Antibody variants against the biotin carboxyl carrier protein

This site on the biotin carboxyl carrier protein of acetyl-CoA carboxylase poses a mixed chemical problem. Its strands expose valine, methionine and aromatic side chains, while proline-containing loops and charges of both signs lie around them. An antibody has to cover the nonpolar surface and also compensate any polar group that it takes out of water. All the structures and binding outcomes described here come from computation, and none has been measured.

The target sequence: MAEIQSPLPGVFYRRPSPDKDPFVRDGDPVETGQVIGLIEVMKQFSEVQADTAGTLRAFEVEDGDMVNPGDVIAVVTES

The starting antibody Fv: VH: QVQLVQSGAEVKKPGASVKVSCKAFGYIFTLFVIHWVRQAPGQGLEWVGWIDPDDGETNYAQKFQGRVTMTRDTSISTAYMELSRLRSDDTAVYYCARGNRLLQFINIWGQGTMVTVSS VL: DIQMTQSPSSVSASVGDRVTIACRASESVGKILNWYQQRPGKAPQLLIYAADSLRSGVPSRFSGSGSGTDFTLTINSLQPEDFATYYCQQWYDDRSTFGGGTKLEIK

Predicted starting complex, target first:
């Protein structure tokens, strides 16, 4: 299993706005480089990308909650 | 642990003002807004307003315009709500609550502060 | 300000029942509609945001639906801990409002 960690401090989002679908859902396949979320830092957004291919098993951070660098955001079962 | 801790109960006479404090713990205070919501005894929730601690921007329910002032002190991670010209129907529990401005929900609530207005 | 009307204002039900609570906005709020549970003497707790998204740890027997002006909260197979008051809240614009609440009582 691979862990996708936060590269930045800030607020983590699974979707770009409340009226849009999440980037990926638990159980979805993901590819290397695929966007799985956003981190807001000082009103600027940075993409969080999967760094391996596989199945996104679960997110470890709530939508709209704070993260610190190195926090596990999601776990991927590698393919 | 993320939490909001509010100041203690207040008893006031009609015409006075009250200022309730709300101290934030366990997160970066400027990343989230603070809502104030009140609840009169046996009644429902009534939204008073919110403040964005980052820049001090406020938005108040129309009913409270001119009587409420929300402020914050980022150096001690504390938000304040002041309500002036109190009357008996302002008797309520006043909650502060943390909101996410992008996703537009409230997910962390303070314990509430009872404000009683009686002569 | 946008008015939120909840119905019913109270409901009596038994453990195992299915309950549906309605919330109507006076103008469209898109999907910016949240549901809160409040037990007696406690602060409210978020159940559902964005009309239909459950917070982590909220049992799957809770579901939300709707968009625009008409929204519902459904509780399938009521449990003893579900007897509480439920509020909808819109925060579509700069300002927010709560519905009047629905008190769910044991029959």
């Amino acid at each position: 299993m691979a862990e996708i960690q936060s590269p930045l401090p800030g607020v983590f989002y699974r979707r770009p706005s409340p009226d849009k679908d999440p980037f990926v859902r638990d159980g979805d396949p993901v590819e290397t480089g695929q966007v799985i979320g956003l981190i807001e830092v000082m009103k600027q957004f940075s993409e969080v990308q999967a760094d391996t291919a596989g199945t996104l098993r679960a997110f470890e951070v709530e939508d709209g909650d704070m993260v610190n660098p190195g926090d596990v955001i999601a776990v991927v079962t590698e393919s | 642990q993320v939490q909001l801790v509010q100041s203690g109960a207040e008893v006031k006479k009609p015409g006075a003002s009250v200022k309730v404090s709300c101290k934030a713990f366990g997160y970066i205070f400027t990343l989230f807004v603070i809502h104030w919501v009140r609840q009169a005894p046996g009644q429902g929730l009534e939204w008073v307003g919110w403040i964005d601690p980052d820049d001090g921007e406020t938005n108040y329910a129309q009913k409270f315009q001119g009587r409420v002032t929300m402020t914050r002190d980022t150096s001690i991670s504390t938000a304040y709500m002041e309500l002036s010209r109190l009357r008996s129907d302002d008797t309520a529990v006043y909650y502060c609550a943390r909101g996410n401005r992008l996703l537009q929900f409230i997910n962390i609530w303070g314990q509430g502060t009872m404000v009683t207005v009686s002569s | 300000d946008i008015q939120m009307t909840q119905s019913p204002s109270s409901v009596s039900a038994s453990v195992g029942d299915r309950v549906t609570i309605a919330c109507r906005a006076s103008e469209s709020v898109g999907k910016i509609l949240n549901w809160y549970q409040q037990r007696p003497g406690k602060a409210p707790q978020l159940l559902i945001y964005a009309a239909d998204s459950l917070r982590s740890g909220v049992p799957s027997r809770f579901s939300g639906s709707g968009s625009g002006t008409d929204f519902t909260l459904t509780i399938n197979s009521l449990q003893p801990e579900d007897f509480a008051t439920y509020y909808c809240q819109q925060w579509y614009d700069d300002r927010s409002t709560f519905g009047g609440g629905t008190k769910l009582e044991i029959k």

Residues are numbered sequentially along each chain, so the numbers may differ from standard antibody numbering. Each variant is made from, and compared with, the best design so far, called the parent sequence.

1. Heavy-chain L31F gives a better predicted binder and becomes the parent sequence. The original leucine, in CDR-H1, rests against target Val11 and Met66. Phenylalanine keeps those contacts and also covers target Gly10. Glycine leaves its backbone exposed, so a broad, flat ring plausibly fits well there. Elsewhere, heavy-chain Asn107 gains a hydrogen bond to target Asp65, and heavy-chain Arg101 comes near the similarly charged target Lys43.

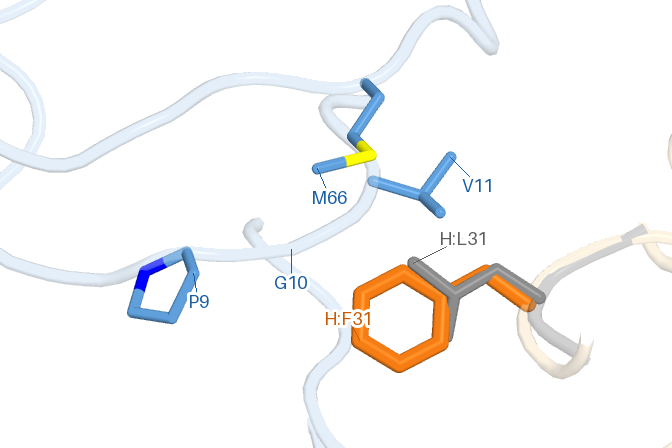
Heavy-chain L31F, with the old side chain in gray, the new one in orange, and target Pro9, Gly10, Val11 and Met66 in blue. Throughout, dashed lines are the polar contacts of just the one model drawn; the text goes by what most predictions agree on, which may be fewer bonds.

2. Heavy-chain R98Y + light-chain Y49H comes out far behind in the prediction. Heavy-chain Arg98, in CDR-H3, forms a salt bridge with target Asp65, whereas tyrosine finds no lasting contact. Light-chain Tyr49, a framework residue, lies against target Asp63 and hydrogen-bonds to it, but histidine only grazes it. Light-chain Ala50 also loses target Pro18. Depriving the aspartates of partners probably explains the drop, though the cost cannot be divided between the mutations.

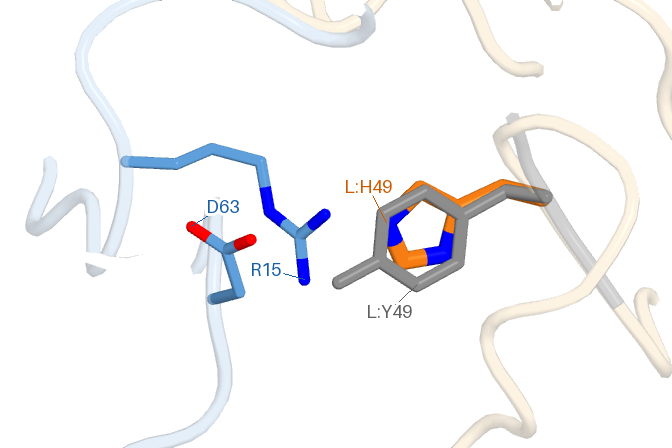
Light-chain Y49H beside target Arg15 and Asp63.

3. Heavy-chain F32S is predicted to be severely damaging. This CDR-H1 phenylalanine sits on target Val11 and Met66, while the small, polar serine hardly reaches the methionine. Heavy-chain Tyr27 takes over from heavy-chain Ile28 against that methionine, but the shuffle apparently cannot replace the nonpolar cover that the phenylalanine supplies.

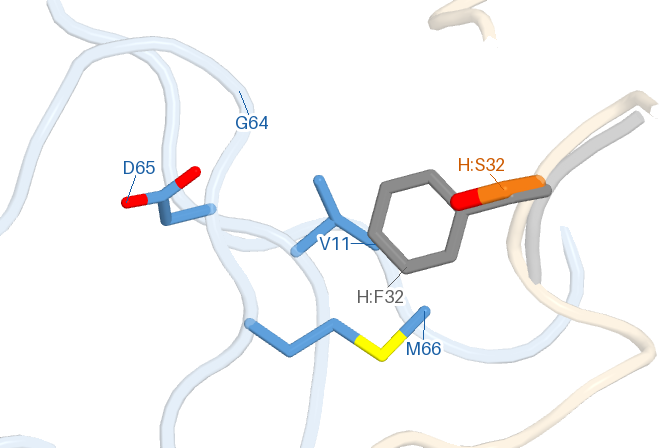
Heavy-chain F32S with target Val11, Gly64, Asp65 and Met66.

4. Light-chain R55L is predicted to destabilize the complex greatly. From CDR-L2, the arginine makes salt bridges with target Glu62 and Asp65 and donates a hydrogen bond to the backbone of target Asp63. Leucine offers neither a charge nor a side-chain donor to this acidic stretch. It holds no consistent contact, and the antibody settles into a different pose.

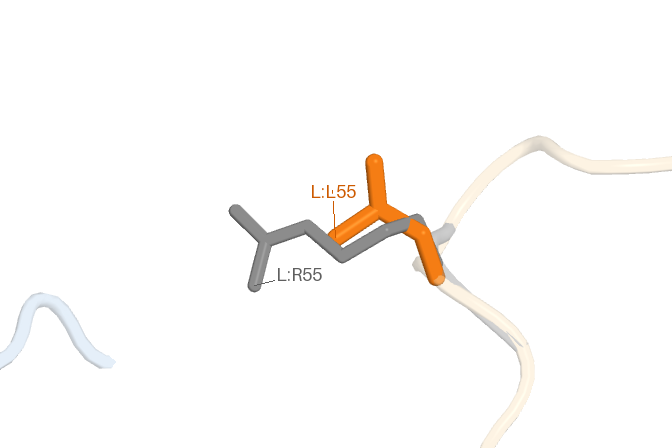
Light-chain R55L, with the old binder superimposed on the new pose.

5. Heavy-chain D54Y is predicted to be harmless, but brings no gain and is not kept. The CDR-H2 aspartate only brushes target Lys43, whereas tyrosine leans against it. The new packing may simply offset the loss of a weak attraction between opposite charges.

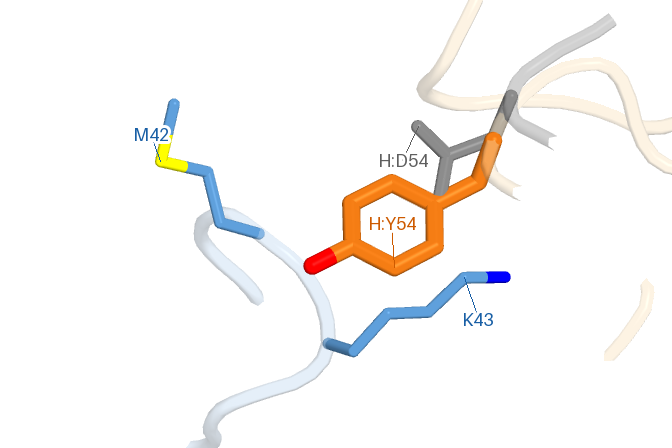
Heavy-chain D54Y next to target Met42 and Lys43.

6. Heavy-chain F31N is a poorer predicted binder. Asparagine retains the contact with target Val11 but gives up target Gly10 and Met66. Together with the leucine comparison, this suggests that the position rewards a large nonpolar side chain spread across the patch, a job that a short amide does poorly.

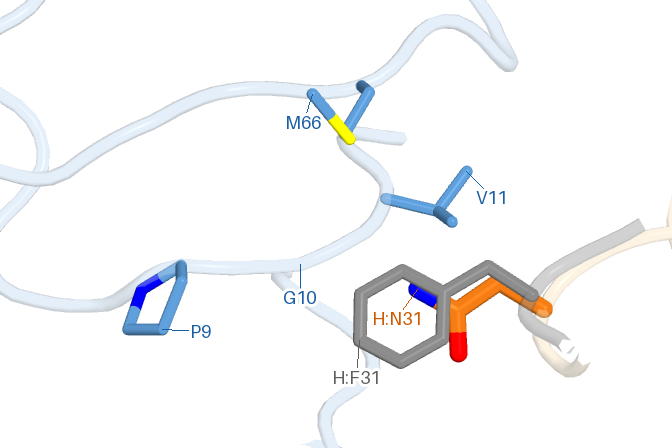
Heavy-chain F31N with target Pro9, Gly10, Val11 and Met66.

7. Heavy-chain L103K is predicted to be very harmful. The CDR-H3 leucine nestles among target Tyr13, Arg15 and Asp63. With lysine, the antibody cannot be placed reliably, so there are no new contacts to interpret. One possible reason for the loss is the cost of burying a positive charge beside the target arginine, even with an aspartate nearby.

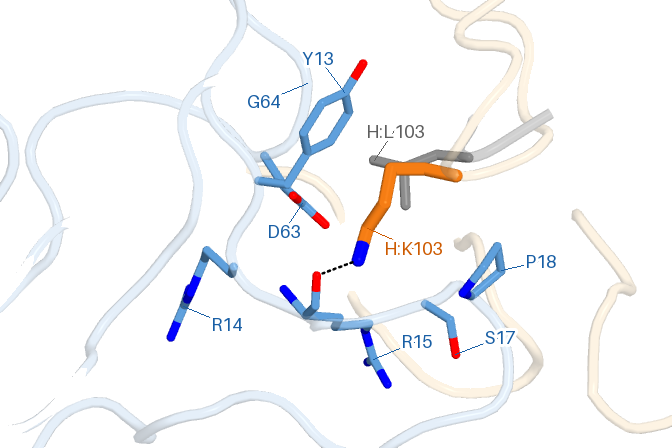
Heavy-chain L103K among target residues including Tyr13, Arg15, Pro18 and Asp63.

8. Light-chain R55T comes out behind in the prediction. As with leucine, the salt bridges to target Glu62 and Asp65 disappear, nothing stable replaces them at this position, and the pose changes. Threonine is polar but short and neutral, which suggests that polarity alone cannot stand in for arginine's reach and charge.

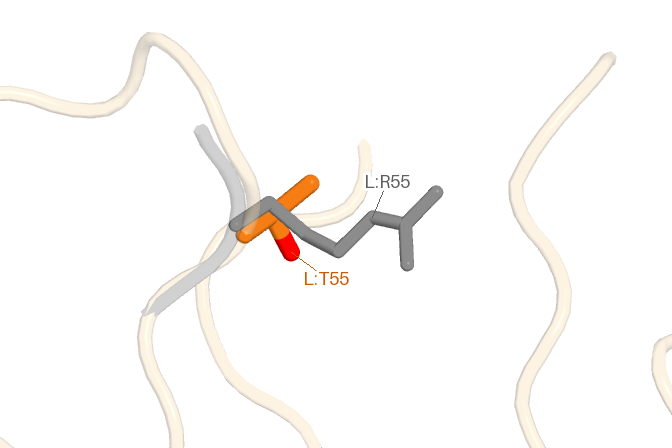
Light-chain R55T, shown by laying the old binder onto the new pose.

9. Light-chain I32Y is predicted to be advantageous and joins heavy-chain L31F in the parent sequence. Isoleucine at this CDR-L1 position touches only target Pro18. Tyrosine extends to target Asp19 as well, and the backbone of neighboring light-chain Lys31 gains a hydrogen bond to that aspartate. Aromatic rings often stack well on proline, and the longer side chain probably helps secure more of this loop.

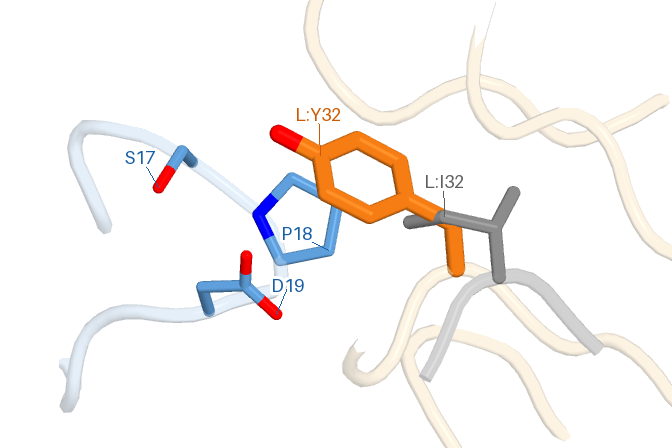
Light-chain I32Y beside target Ser17, Pro18 and Asp19.

10. Light-chain Y32H is predicted to be tolerated, finishing about level with the parent sequence, which keeps its tyrosine. Histidine still lies against target Pro18 and trades packing with target Asp19 for a hydrogen bond. A smaller ring seems sufficient when it still engages both residues.

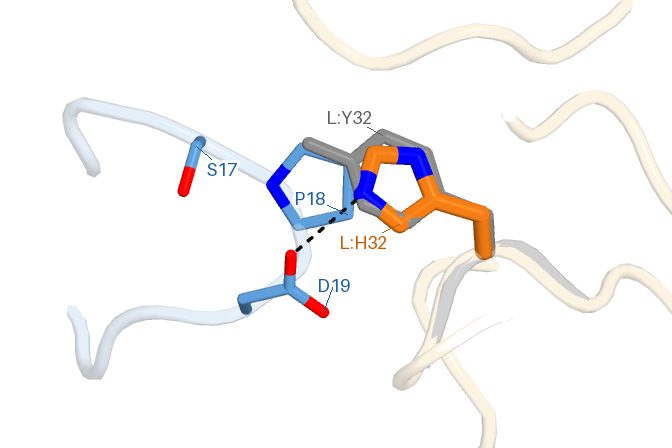
Light-chain Y32H with target Ser17, Pro18 and Asp19.

11. Heavy-chain R101L + light-chain G30A comes out about even in the prediction and is not carried forward. In CDR-H3, leucine removes a positive charge near target Lys43 but establishes no contact of its own. In CDR-L1, alanine skims target Asp19 just as glycine does, while light-chain Lys31 exchanges its backbone hydrogen bond to that aspartate for packing. The mutations may each be neutral, or their effects may cancel.

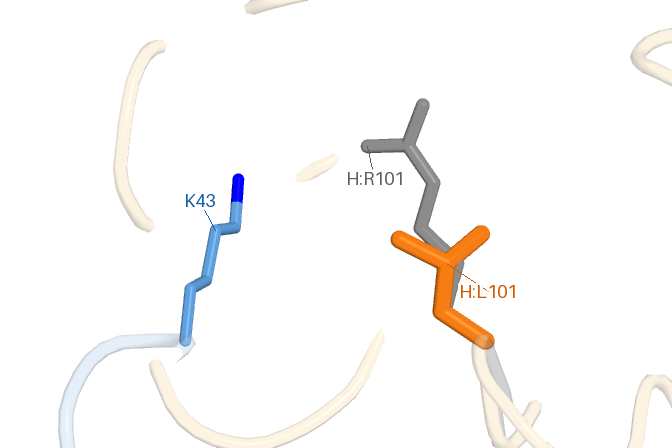
Heavy-chain R101L near target Lys43.

12. Heavy-chain F31M + P53L is predicted to be harmless but no better, so the parent sequence stands. Methionine covers target Gly10, Val11 and Met66 as phenylalanine does, and also reaches target Val41. At the CDR-H2 position, neither proline nor leucine engages the target. Heavy-chain Arg101 gains a salt bridge to target Glu40, yet the added contacts bring no net benefit. The result hints that nonpolar bulk matters more than aromaticity at heavy-chain position 31.

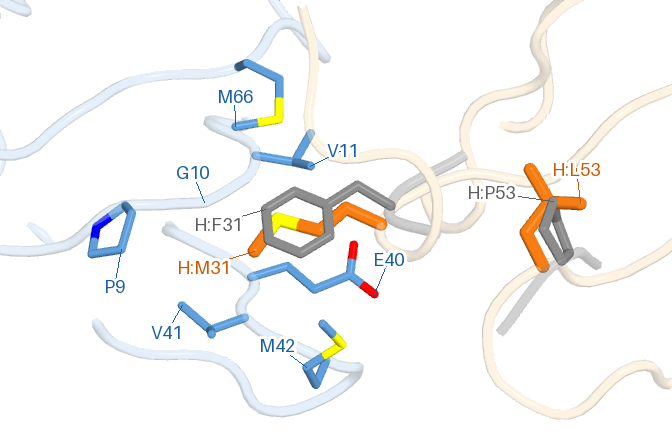
Heavy-chain F31M + P53L with target residues including Gly10, Val11, Glu40, Val41 and Met66.

13. Light-chain Y32L is a poorer predicted binder. Leucine keeps target Pro18 but lets go of target Asp19, and the backbone hydrogen bond from light-chain Lys31 goes too. This resembles the starting isoleucine. Across the side chains tried here, the rings that also engage the aspartate fare better than the aliphatic groups that touch only the proline.

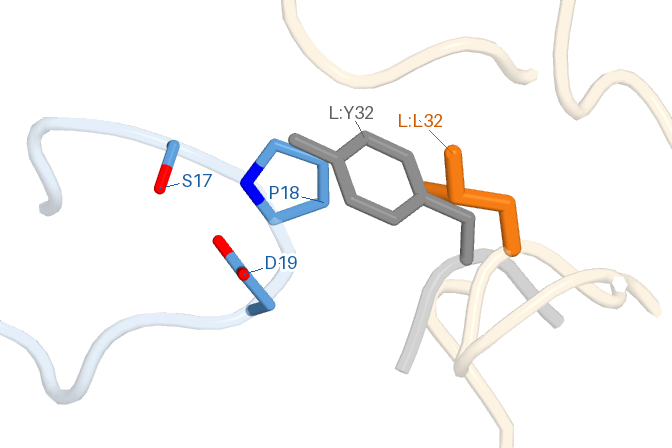
Light-chain Y32L next to target Ser17, Pro18 and Asp19.

14. Heavy-chain F32Y + N100V is predicted to stabilize the complex, and both mutations enter the parent sequence. Tyrosine preserves the ring contacts with target Val11 and Met66 and adds hydrogen bonds to the backbone of target Gly64 and Met66. In CDR-H3, valine gives up asparagine's hydrogen bonds to target Tyr13 and Gly64 but fits against both residues. Heavy-chain Arg101 gains a salt bridge to target Glu40, while light-chain Arg55 loses its hold on target Glu62 and Asp63. The tyrosine hydroxyl may take over asparagine's role at the glycine, but neither mutation is tested alone.

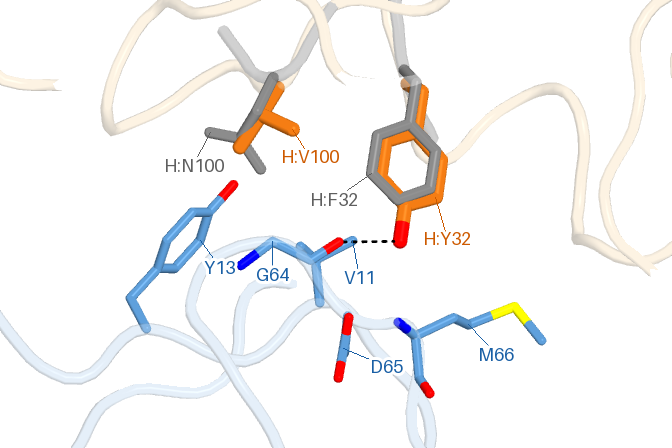
Heavy-chain F32Y + N100V with target Val11, Tyr13, Gly64, Asp65 and Met66.

15. Heavy-chain R101L + L103Y comes out far behind in the prediction. The new leucine still touches target Lys43 but loses the salt bridge to target Glu40. The tyrosine keeps its predecessor's packing and adds hydrogen bonds to target Asp63 and the backbone of target Arg14 and Arg15. Between the mutations, heavy-chain Leu102 loses its backbone hydrogen bond to target Tyr13 and its contact with target Pro16. The larger ring may displace the loop, but the arginine could also matter more than in variant 11, where it has no salt bridge to lose.

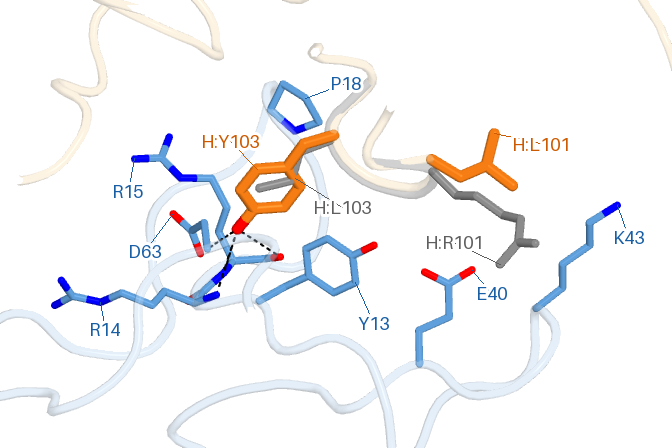
Heavy-chain R101L + L103Y among target residues including Tyr13, Arg15, Glu40, Lys43 and Asp63.

The best design overall is variant 14, which carries heavy-chain L31F + F32Y + N100V and light-chain I32Y. It is a far better predicted binder than the starting antibody, and its interface is modelled with confidence.

Its sequence: VH: QVQLVQSGAEVKKPGASVKVSCKAFGYIFTFYVIHWVRQAPGQGLEWVGWIDPDDGETNYAQKFQGRVTMTRDTSISTAYMELSRLRSDDTAVYYCARGVRLLQFINIWGQGTMVTVSS VL: DIQMTQSPSSVSASVGDRVTIACRASESVGKYLNWYQQRPGKAPQLLIYAADSLRSGVPSRFSGSGSGTDFTLTINSLQPEDFATYYCQQWYDDRSTFGGGTKLEIK

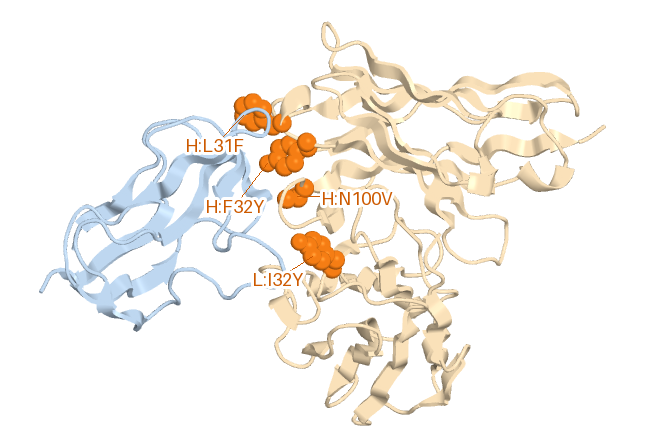
The whole final complex, with the target in pale blue, the antibody in pale orange, and side chains that differ from the start as orange spheres.

For this target, the predictions favor broad nonpolar cover over target Gly10, Val11 and Met66. That means phenylalanine, or possibly methionine, at heavy-chain position 31 and an aromatic ring at heavy-chain position 32, with the best result from tyrosine paired with heavy-chain Val100. Heavy-chain Leu102 and Leu103 cover the area around target Tyr13. At light-chain position 32, the preference is for tyrosine or histidine, which engage both target Pro18 and Asp19.

The target's acidic stretch from Glu62 to Asp65 appears to favor positive charges and hydrogen-bond donors, so light-chain Tyr49, light-chain Arg55 and heavy-chain Arg98 are best retained. The evidence for the arginines comes from an earlier parent sequence, however, and neither is among the final design's steady contacts. In that design, target Lys43 pairs with heavy-chain Asp52, Asp55 and Glu57, and target Glu40 with heavy-chain Arg101.

The predictions disfavor small polar residues over the hydrophobic patch, lysine at heavy-chain position 103, and shorter neutral replacements for light-chain Arg55. They also argue for caution with extra bulk in CDR-H3, where new hydrogen bonds can come alongside losses at neighboring residues.